# Design review: an antibody Fv against the naphthalene 1,2-dioxygenase ferredoxin

The target is the naphthalene 1,2-dioxygenase system ferredoxin subunit from Pseudomonadota.

Target sequence: MVWIKVASAQELSNDEAKTVDVAGYGVALYRIDDEFFATDSMCTHATALLSEGYVEDGCVECPLHQGRFDIRTGKAMCAPVTVDLRTHAVKREGDHIYVLSPAGK

Starting Fv, numbered sequentially along each chain: VH: QVQLQQSGPRLVRPSQTLSLTCAISGDSISNLFVAWSWIRQSPSRGLEWLGRTLPPYQGANDYAVSVKSRITVNPDTSRNQFTLQLNSVTPEDTALYYCARESLKKKDHGFHYWGQGTLVTVSS VL: QSALTQPASVSGSPGQSITISCTGTSSDVGDYGYISWYQQHPDKAPKVLLYDVSKRPSGVSSRFSGSKSGNTASLTISGLQAEDQADYHCSSEADDGQYVFGGGTKLTVL

Computed backbone of the complex, before any changes:
Amino acid sequence: MVWIKVASAQELSNDEAKTVDVAGYGVALYRIDDEFFATDSMCTHATALLSEGYVEDGCVECPLHQGRFDIRTGKAMCAPVTVDLRTHAVKREGDHIYVLSPAGK
Amino acid sequence: QVQLQQSGPRLVRPSQTLSLTCAISGDSISNLFVAWSWIRQSPSRGLEWLGRTLPPYQGANDYAVSVKSRITVNPDTSRNQFTLQLNSVTPEDTALYYCARESLKKKDHGFHYWGQGTLVTVSS
Amino acid sequence: QSALTQPASVSGSPGQSITISCTGTSSDVGDYGYISWYQQHPDKAPKVLLYDVSKRPSGVSSRFSGSKSGNTASLTISGLQAEDQADYHCSSEADDGQYVFGGGTKLTVL
Repeated sequence: MVWIKVASAQELSNDEAKTVDVAGYGVALYRIDDEFFATDSMCTHATALLSEGYVEDGCVECPLHQGRFDIRTGKAMCAPVTVDLRTHAVKREGDHIYVLSPAGK
Repeated sequence: QVQLQQSGPRLVRPSQTLSLTCAISGDSISNLFVAWSWIRQSPSRGLEWLGRTLPPYQGANDYAVSVKSRITVNPDTSRNQFTLQLNSVTPEDTALYYCARESLKKKDHGFHYWGQGTLVTVSS
Repeated sequence: QSALTQPASVSGSPGQSITISCTGTSSDVGDYGYISWYQQHPDKAPKVLLYDVSKRPSGVSSRFSGSKSGNTASLTISGLQAEDQADYHCSSEADDGQYVFGGGTKLTVL
């Protein structure tokens, strides 16, 4: 497990998301109430990037079928989604945002 | 500018494996904002999506239920290309085969870039 | 058999409006269906005409519009022109990562 620098804090405003490359893994990075969170980049129901979705009240809505997930926990909140997202550890050191790589080492 | 260049045989015998290659220029097979698909077209079934390879570590490849038991789509990052393998073909697999780049971005979602097409005939 | 049903052919005269239907299940069209439309001229690959039921990519004429009601999506072409003569395919990204096309509709401009 390795920490990968993926963004600066200034790249995201609150309730924004972006897809970041974490050692070849696609991860959605979110900013909520000045804190950063990360999930898998793809909706579990459809081939859609969650960073293209709508972020509100600590949830992200998939852009294709409007399923919603809790960003902090990855929990699937409503139909049509039923499978939770994986979450990824995030840390902030100054202006630098890091995500813990899902791959070993 | 993105271009998709297809290659592979145009005649395949029944029971053999159909293999096609799609070479990518102007983009990377590892692009996190796209998926890479094979789609075929025949008079009897129209357009038929066969399967896709997803961005790295995003999940398993998706395959159409109708061909799931016989299909493999393989990325080749070193050559910036991807392949279709369809096993145990029959004359029903005769079709015009396309590779296509699917944008996963909200504003331009869909298949905007297609290969030139390869007409594959399956017959003895 | 296609999971999405389209009429095999439609025709219209220049200047008229025509509508092409695309009917499926609640999961493919109704509640959860993500509907796109493709135009395909002879010997050409399909071109995206509409996505997300009614949204047009840059460069697509406003003469093309889309709607969805119940389990039927519709493509409407207003001010029909000779160059609109083509095949039209609806598609849906259904559940479990499946992608399906309709059987296609041949539009003839009289």

All structures and binding changes described here are computational predictions, not experimental observations.

## 1. Heavy 58 and 105

This mutant changes Q to F at heavy position 58 and K to L at heavy position 105. Q58 has no steady target contact, and K105 only grazes target E52. The pair makes no appreciable difference to predicted binding, so the starting design remains the parent sequence.

F58 lies against target Y25, R86, H88 and P102, and heavy P56 gains a backbone hydrogen bond with target G26. The added contacts bring no evident benefit.

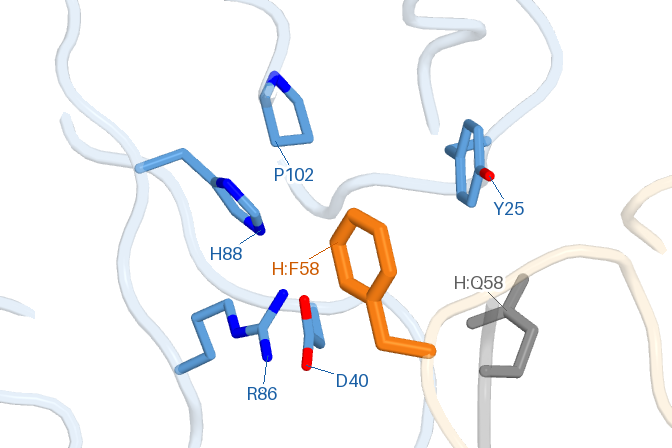
Q to F at heavy position 58, with the old binder overlaid on the new pose: old side chain gray, new orange, and target Y25, R86, H88 and P102 blue. Here and below, any dashes link polar atoms that lie close in one sampled model; only those that persist from model to model count as bonds in the text.

## 2. Heavy 32 and light 33

The changes are L to H at heavy position 32 and G to T at light position 33. L32 rests on target T19, D21 and G26, while G33 brushes target H65. With both in place, the binder is predicted to underperform the parent sequence, which stays.

H32 keeps those neighbors and hydrogen-bonds to target D21, but light Y32 loses its backbone bond to target H65. Either change could be responsible.

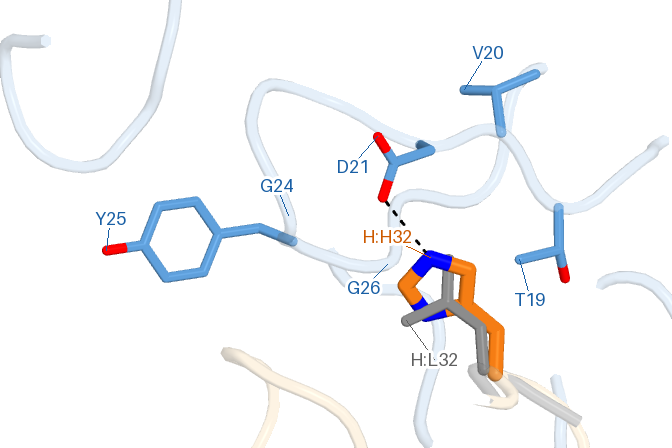
L to H at heavy position 32, with target T19, D21, Y25 and G26.

## 3. Light 97

The change is G to R at light position 97, where glycine scarcely reaches target H45 and T47. Relative to the parent sequence, it raises predicted affinity and is carried forward.

R97 hydrogen-bonds to the backbone of target C43, pairs backbone to backbone with H45 and packs against A46. Gripping this loop apparently outweighs the hydrogen bonds lost from light Y32 to target H65 and from light E93 to target T47.

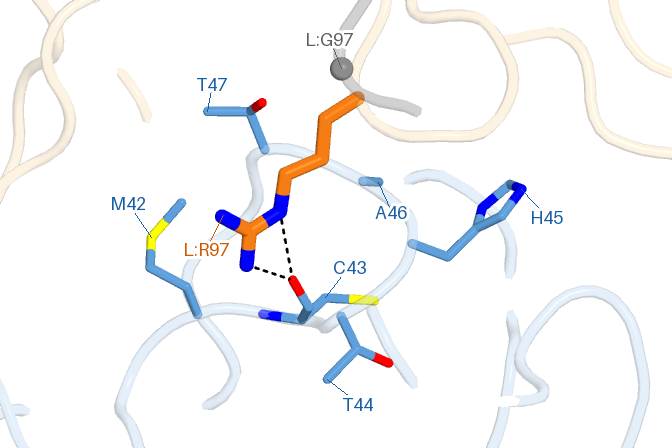
G to R at light position 97, with target C43, H45 and A46.

## 4. Heavy 104 and light 95

This mutant combines L to W at heavy position 104 with D to Q at light position 95. L104 contacts target M42, T47 and L49, and D95 hydrogen-bonds to target H45. The modelled mutant engages the target less tightly than the parent sequence and is dropped.

W104 reaches the same residues as leucine, while Q95 only skims target H45. Despite new hydrogen bonds to target T47 elsewhere, the lost aspartate bond or the tryptophan's bulk may be costly.

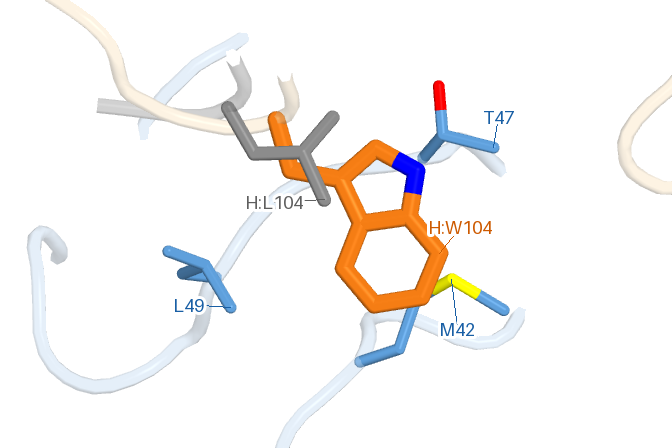
L to W at heavy position 104, with target M42, T47 and L49.

## 5. Heavy 56 and light 96

The changes are P to G at heavy position 56 and D to K at light position 96. P56 leans on target Y25, and D96 shares a backbone hydrogen bond with target H45. Built into the parent sequence, they tighten predicted binding, and both are kept.

G56 bonds backbone to backbone with target G26. Heavy L54 gains contact with target T47, and heavy Y57 with target G26 and L49, while K96 hardly touches the target. Glycine may let CDR-H2 settle against the target strand, though its effect is not isolated.

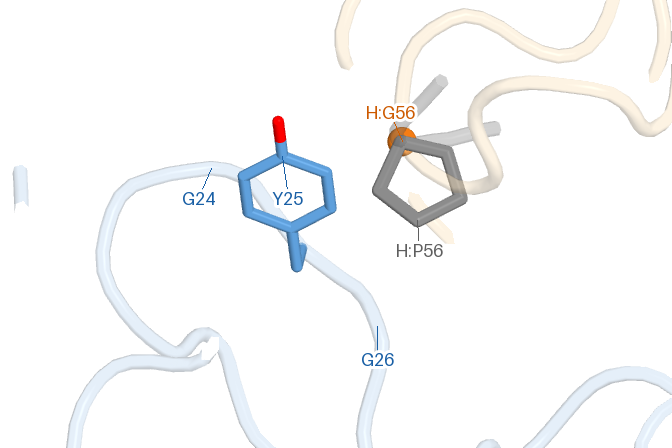
P to G at heavy position 56, with target G24, Y25 and G26.

## 6. Heavy 109

The change is H to R at heavy position 109, where histidine grazes target L64. It leaves predicted binding about the same and is not adopted.

R109 packs against target L64 and hydrogen-bonds to the T47 backbone, but heavy D62 loses its bond to target T47. The exchange may simply balance out.

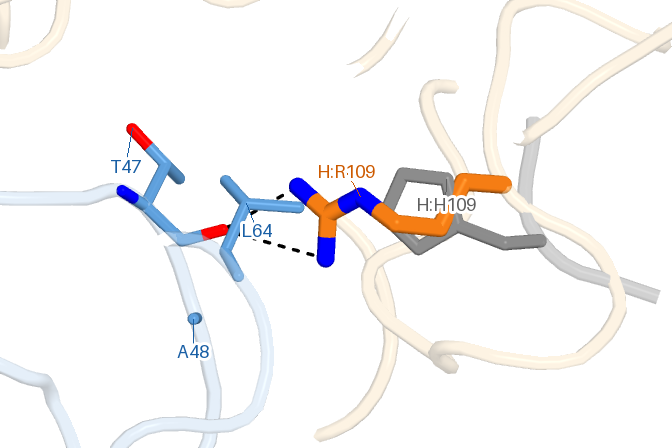
H to R at heavy position 109, with target T47, A48 and L64.

## 7. Heavy 57 and light 94

This mutant changes Y to F at heavy position 57 and A to Q at light position 94. Y57 covers target G26, M42 and L49, and A94 brushes target H65. With these in place, the binder is predicted to fall far short of the parent sequence, so neither is kept.

F57 loses contact with target G26, Q94 skims target H45, and light D95 no longer hydrogen-bonds to that histidine. The missing tyrosine hydroxyl and a disturbed CDR-L3 are both plausible causes.

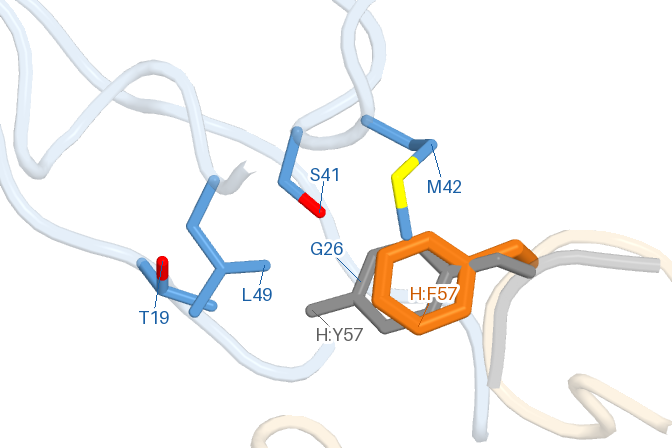
Y to F at heavy position 57, with target G26, M42 and L49.

## 8. Light 31

The change is D to Y at light position 31, which makes no lasting target contact. Predicted affinity holds at the level of the parent sequence, and D31 stays.

Y31 only just reaches target P80, probably too marginally to matter.

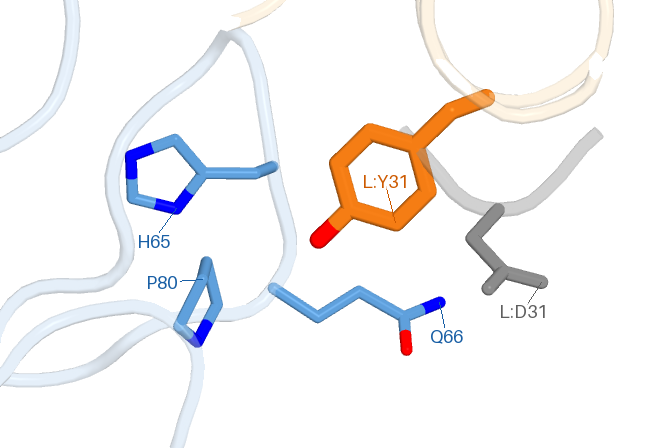
D to Y at light position 31, with target H65, Q66 and P80.

## 9. Heavy 32

The change is L to S at heavy position 32, where leucine sits against target T19, D21 and G26. The binder bearing it is expected to engage the target far less tightly than the parent sequence, so L32 stays.

S32 hydrogen-bonds to the backbone of target G26 but gives up the packing. This lone change suggests that the strand surface needs side-chain bulk that a polar bond cannot replace.

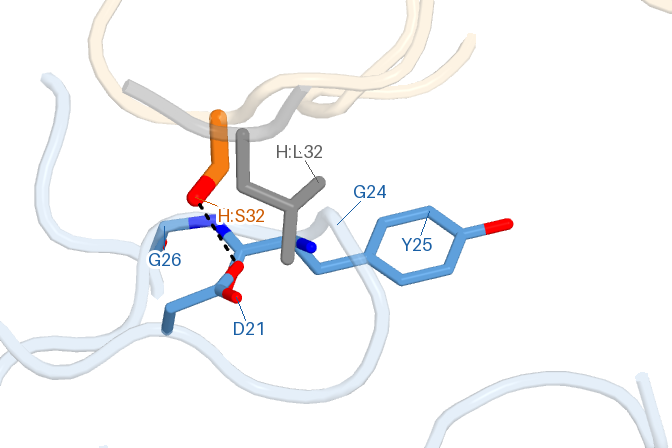
L to S at heavy position 32, with the old binder overlaid on the new pose, beside target D21, Y25 and G26.

## 10. Heavy 57 and light 95

This mutant pairs Y to F at heavy position 57 with D to S at light position 95. Y57 lies on target G26, M42 and L49, and D95 hydrogen-bonds to target H45. Introduced into the parent sequence, the changes greatly loosen predicted binding and are discarded.

F57 retains its packing, and S95 touches target H45 without bonding. New backbone bonds from light K96 and R97 to that histidine apparently do not compensate. As in mutant 7, the hydroxyl and the D95 bond disappear together, so their roles cannot be separated.

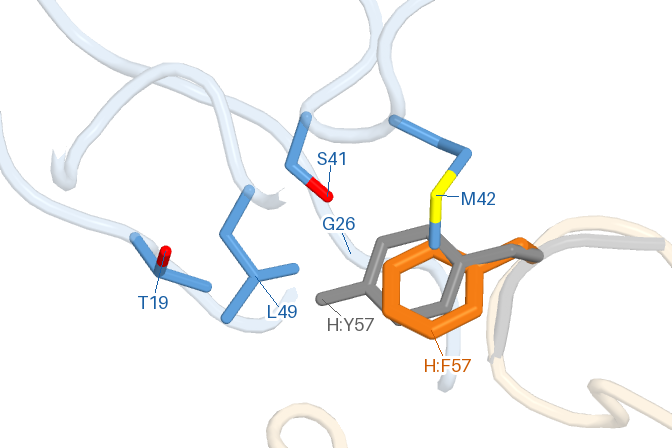
Y to F at heavy position 57, with target T19, G26, S41, M42 and L49.

## 11. Heavy 105

The change is K to R at heavy position 105, where lysine brushes target E52. The mutant is predicted to bind no differently, and the parent sequence stands.

R105 forms a salt bridge with target E52, while light Y32 loses a backbone bond to target H65. That loss, or the cost of desolvating the charges, may cancel the gain.

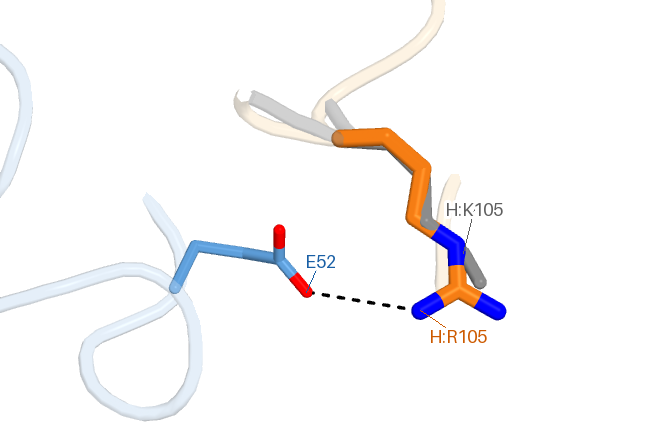
K to R at heavy position 105, with target E52.

## 12. Heavy 58, 105 and 107

The heavy-chain changes are Q to P at position 58, K to L at position 105 and K to D at position 107. Q58 now packs against and hydrogen-bonds to target Y25, K105 grazes target E52, and K107 has no steady partner. With all three in place, the binder is predicted to outbind the parent sequence and replaces it.

P58 rests on target Y25 without the hydrogen bond, and L105 and D107 add no contact, so the contacts do not explain the gain. Proline might stiffen CDR-H2, or reduced positive charge might suit CDR-H3.

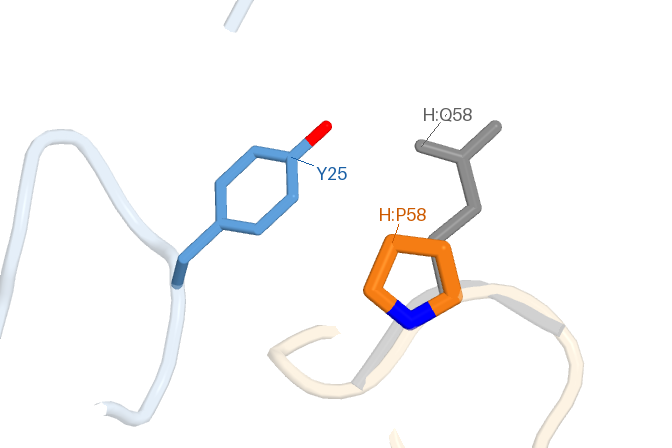
Q to P at heavy position 58, with target Y25.

## 13. Heavy 109

The change is H to L at heavy position 109, which still only skims target L64. Against the parent sequence, computed affinity stays at baseline, and H109 is retained.

L109 makes the same glancing contact. Together with mutant 6, this suggests a tolerant position.

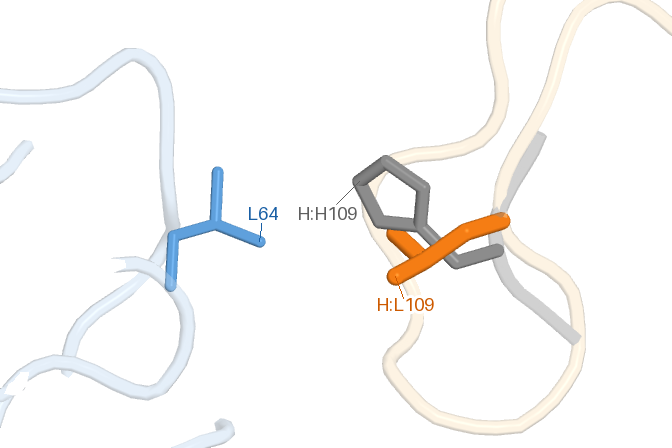
H to L at heavy position 109, with target L64.

## 14. Heavy 54 and light 97

This mutant changes L to D at heavy position 54 and R to N at light position 97. L54 contacts target T47, while R97 bonds to the target C43 backbone and touches A46. The modelled mutant holds the target less tightly than the parent sequence and is set aside.

N97 keeps target A46 and gains a backbone bond with H45, but loses C43. D54 leaves target T47, as does the hydrogen bond from heavy D62. Asparagine's shorter reach, or a charge replacing nonpolar packing, could explain the decline.

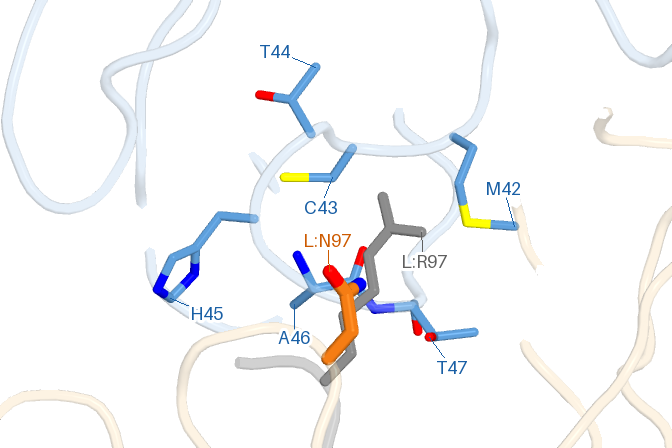
R to N at light position 97, with target C43, H45 and A46.

## 15. Heavy 32 and 33, light 97

The changes are L to P at heavy position 32, F to R at heavy position 33 and R to Y at light position 97. L32 covers target T19, D21, Y25 and G26, F33 meets target T19 and L49, and R97 holds target C43 and A46. Engineered into the parent sequence, they sharply loosen predicted binding and are rejected.

The mutant cannot be placed reliably on the target, so its contacts are unknown. Replacing several interface residues at once probably removes too much support.

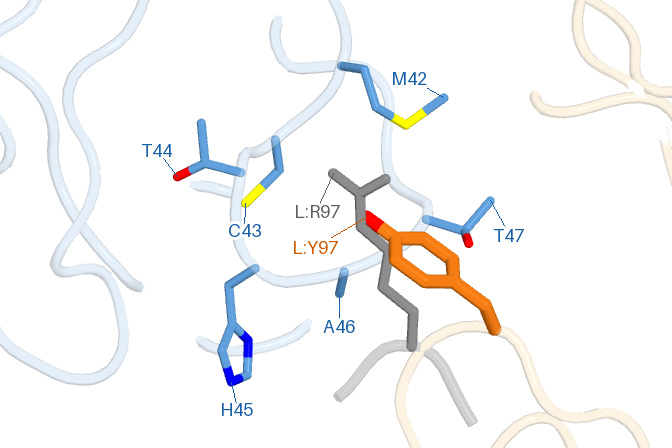
R to Y at light position 97, with target C43, H45 and A46.

## What the predictions favor

Mutant 12 is the best overall, with a confidently modelled interface and far better predicted binding than the start. It carries heavy G56, P58, L105 and D107, and light K96 and R97.

Final sequence: VH: QVQLQQSGPRLVRPSQTLSLTCAISGDSISNLFVAWSWIRQSPSRGLEWLGRTLPGYPGANDYAVSVKSRITVNPDTSRNQFTLQLNSVTPEDTALYYCARESLLKDDHGFHYWGQGTLVTVSS VL: QSALTQPASVSGSPGQSITISCTGTSSDVGDYGYISWYQQHPDKAPKVLLYDVSKRPSGVSSRFSGSKSGNTASLTISGLQAEDQADYHCSSEADKRQYVFGGGTKLTVL

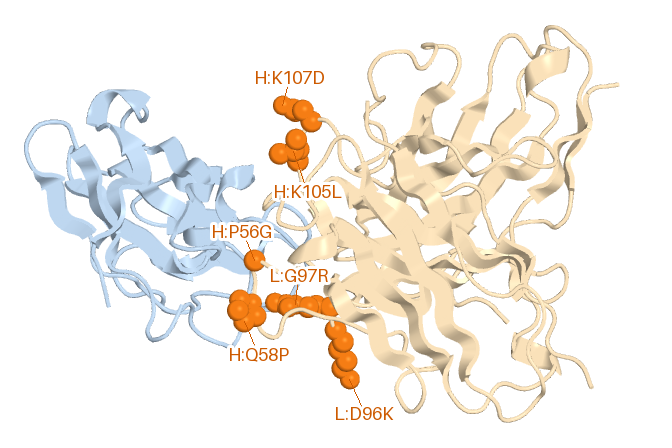
The final complex, with the target pale blue, the binder pale orange and side chains that differ from the start as orange spheres.

The predictions favor nonpolar and aromatic heavy-chain residues over the target's strands and adjoining loop: L32 on target T19, D21, Y25 and G26, with F33, L54, Y57 and L104 around target M42, T47 and L49. Heavy G56 and P58 suit this surface, though each arrives with other changes. Heavy R52 and D62 hydrogen-bond to target T47, and heavy K106 meets target E52, but none of these three is varied.

On the light chain, the predictions favor a long hydrogen-bond donor at position 97 reaching the target C43 backbone, and probably aspartate at 95 for target H45. Light Y32, Y34 and E93, also unvaried, cover target L64, H65 and P80.

They argue most directly against replacing heavy L32 with a small polar residue. Combined changes also caution against removing the heavy Y57 hydroxyl, enlarging heavy L104, charging heavy L54 or F33, and replacing light D95 or R97. Extra contacts from heavy 105, heavy 109 or light 31 bring no predicted gain by themselves.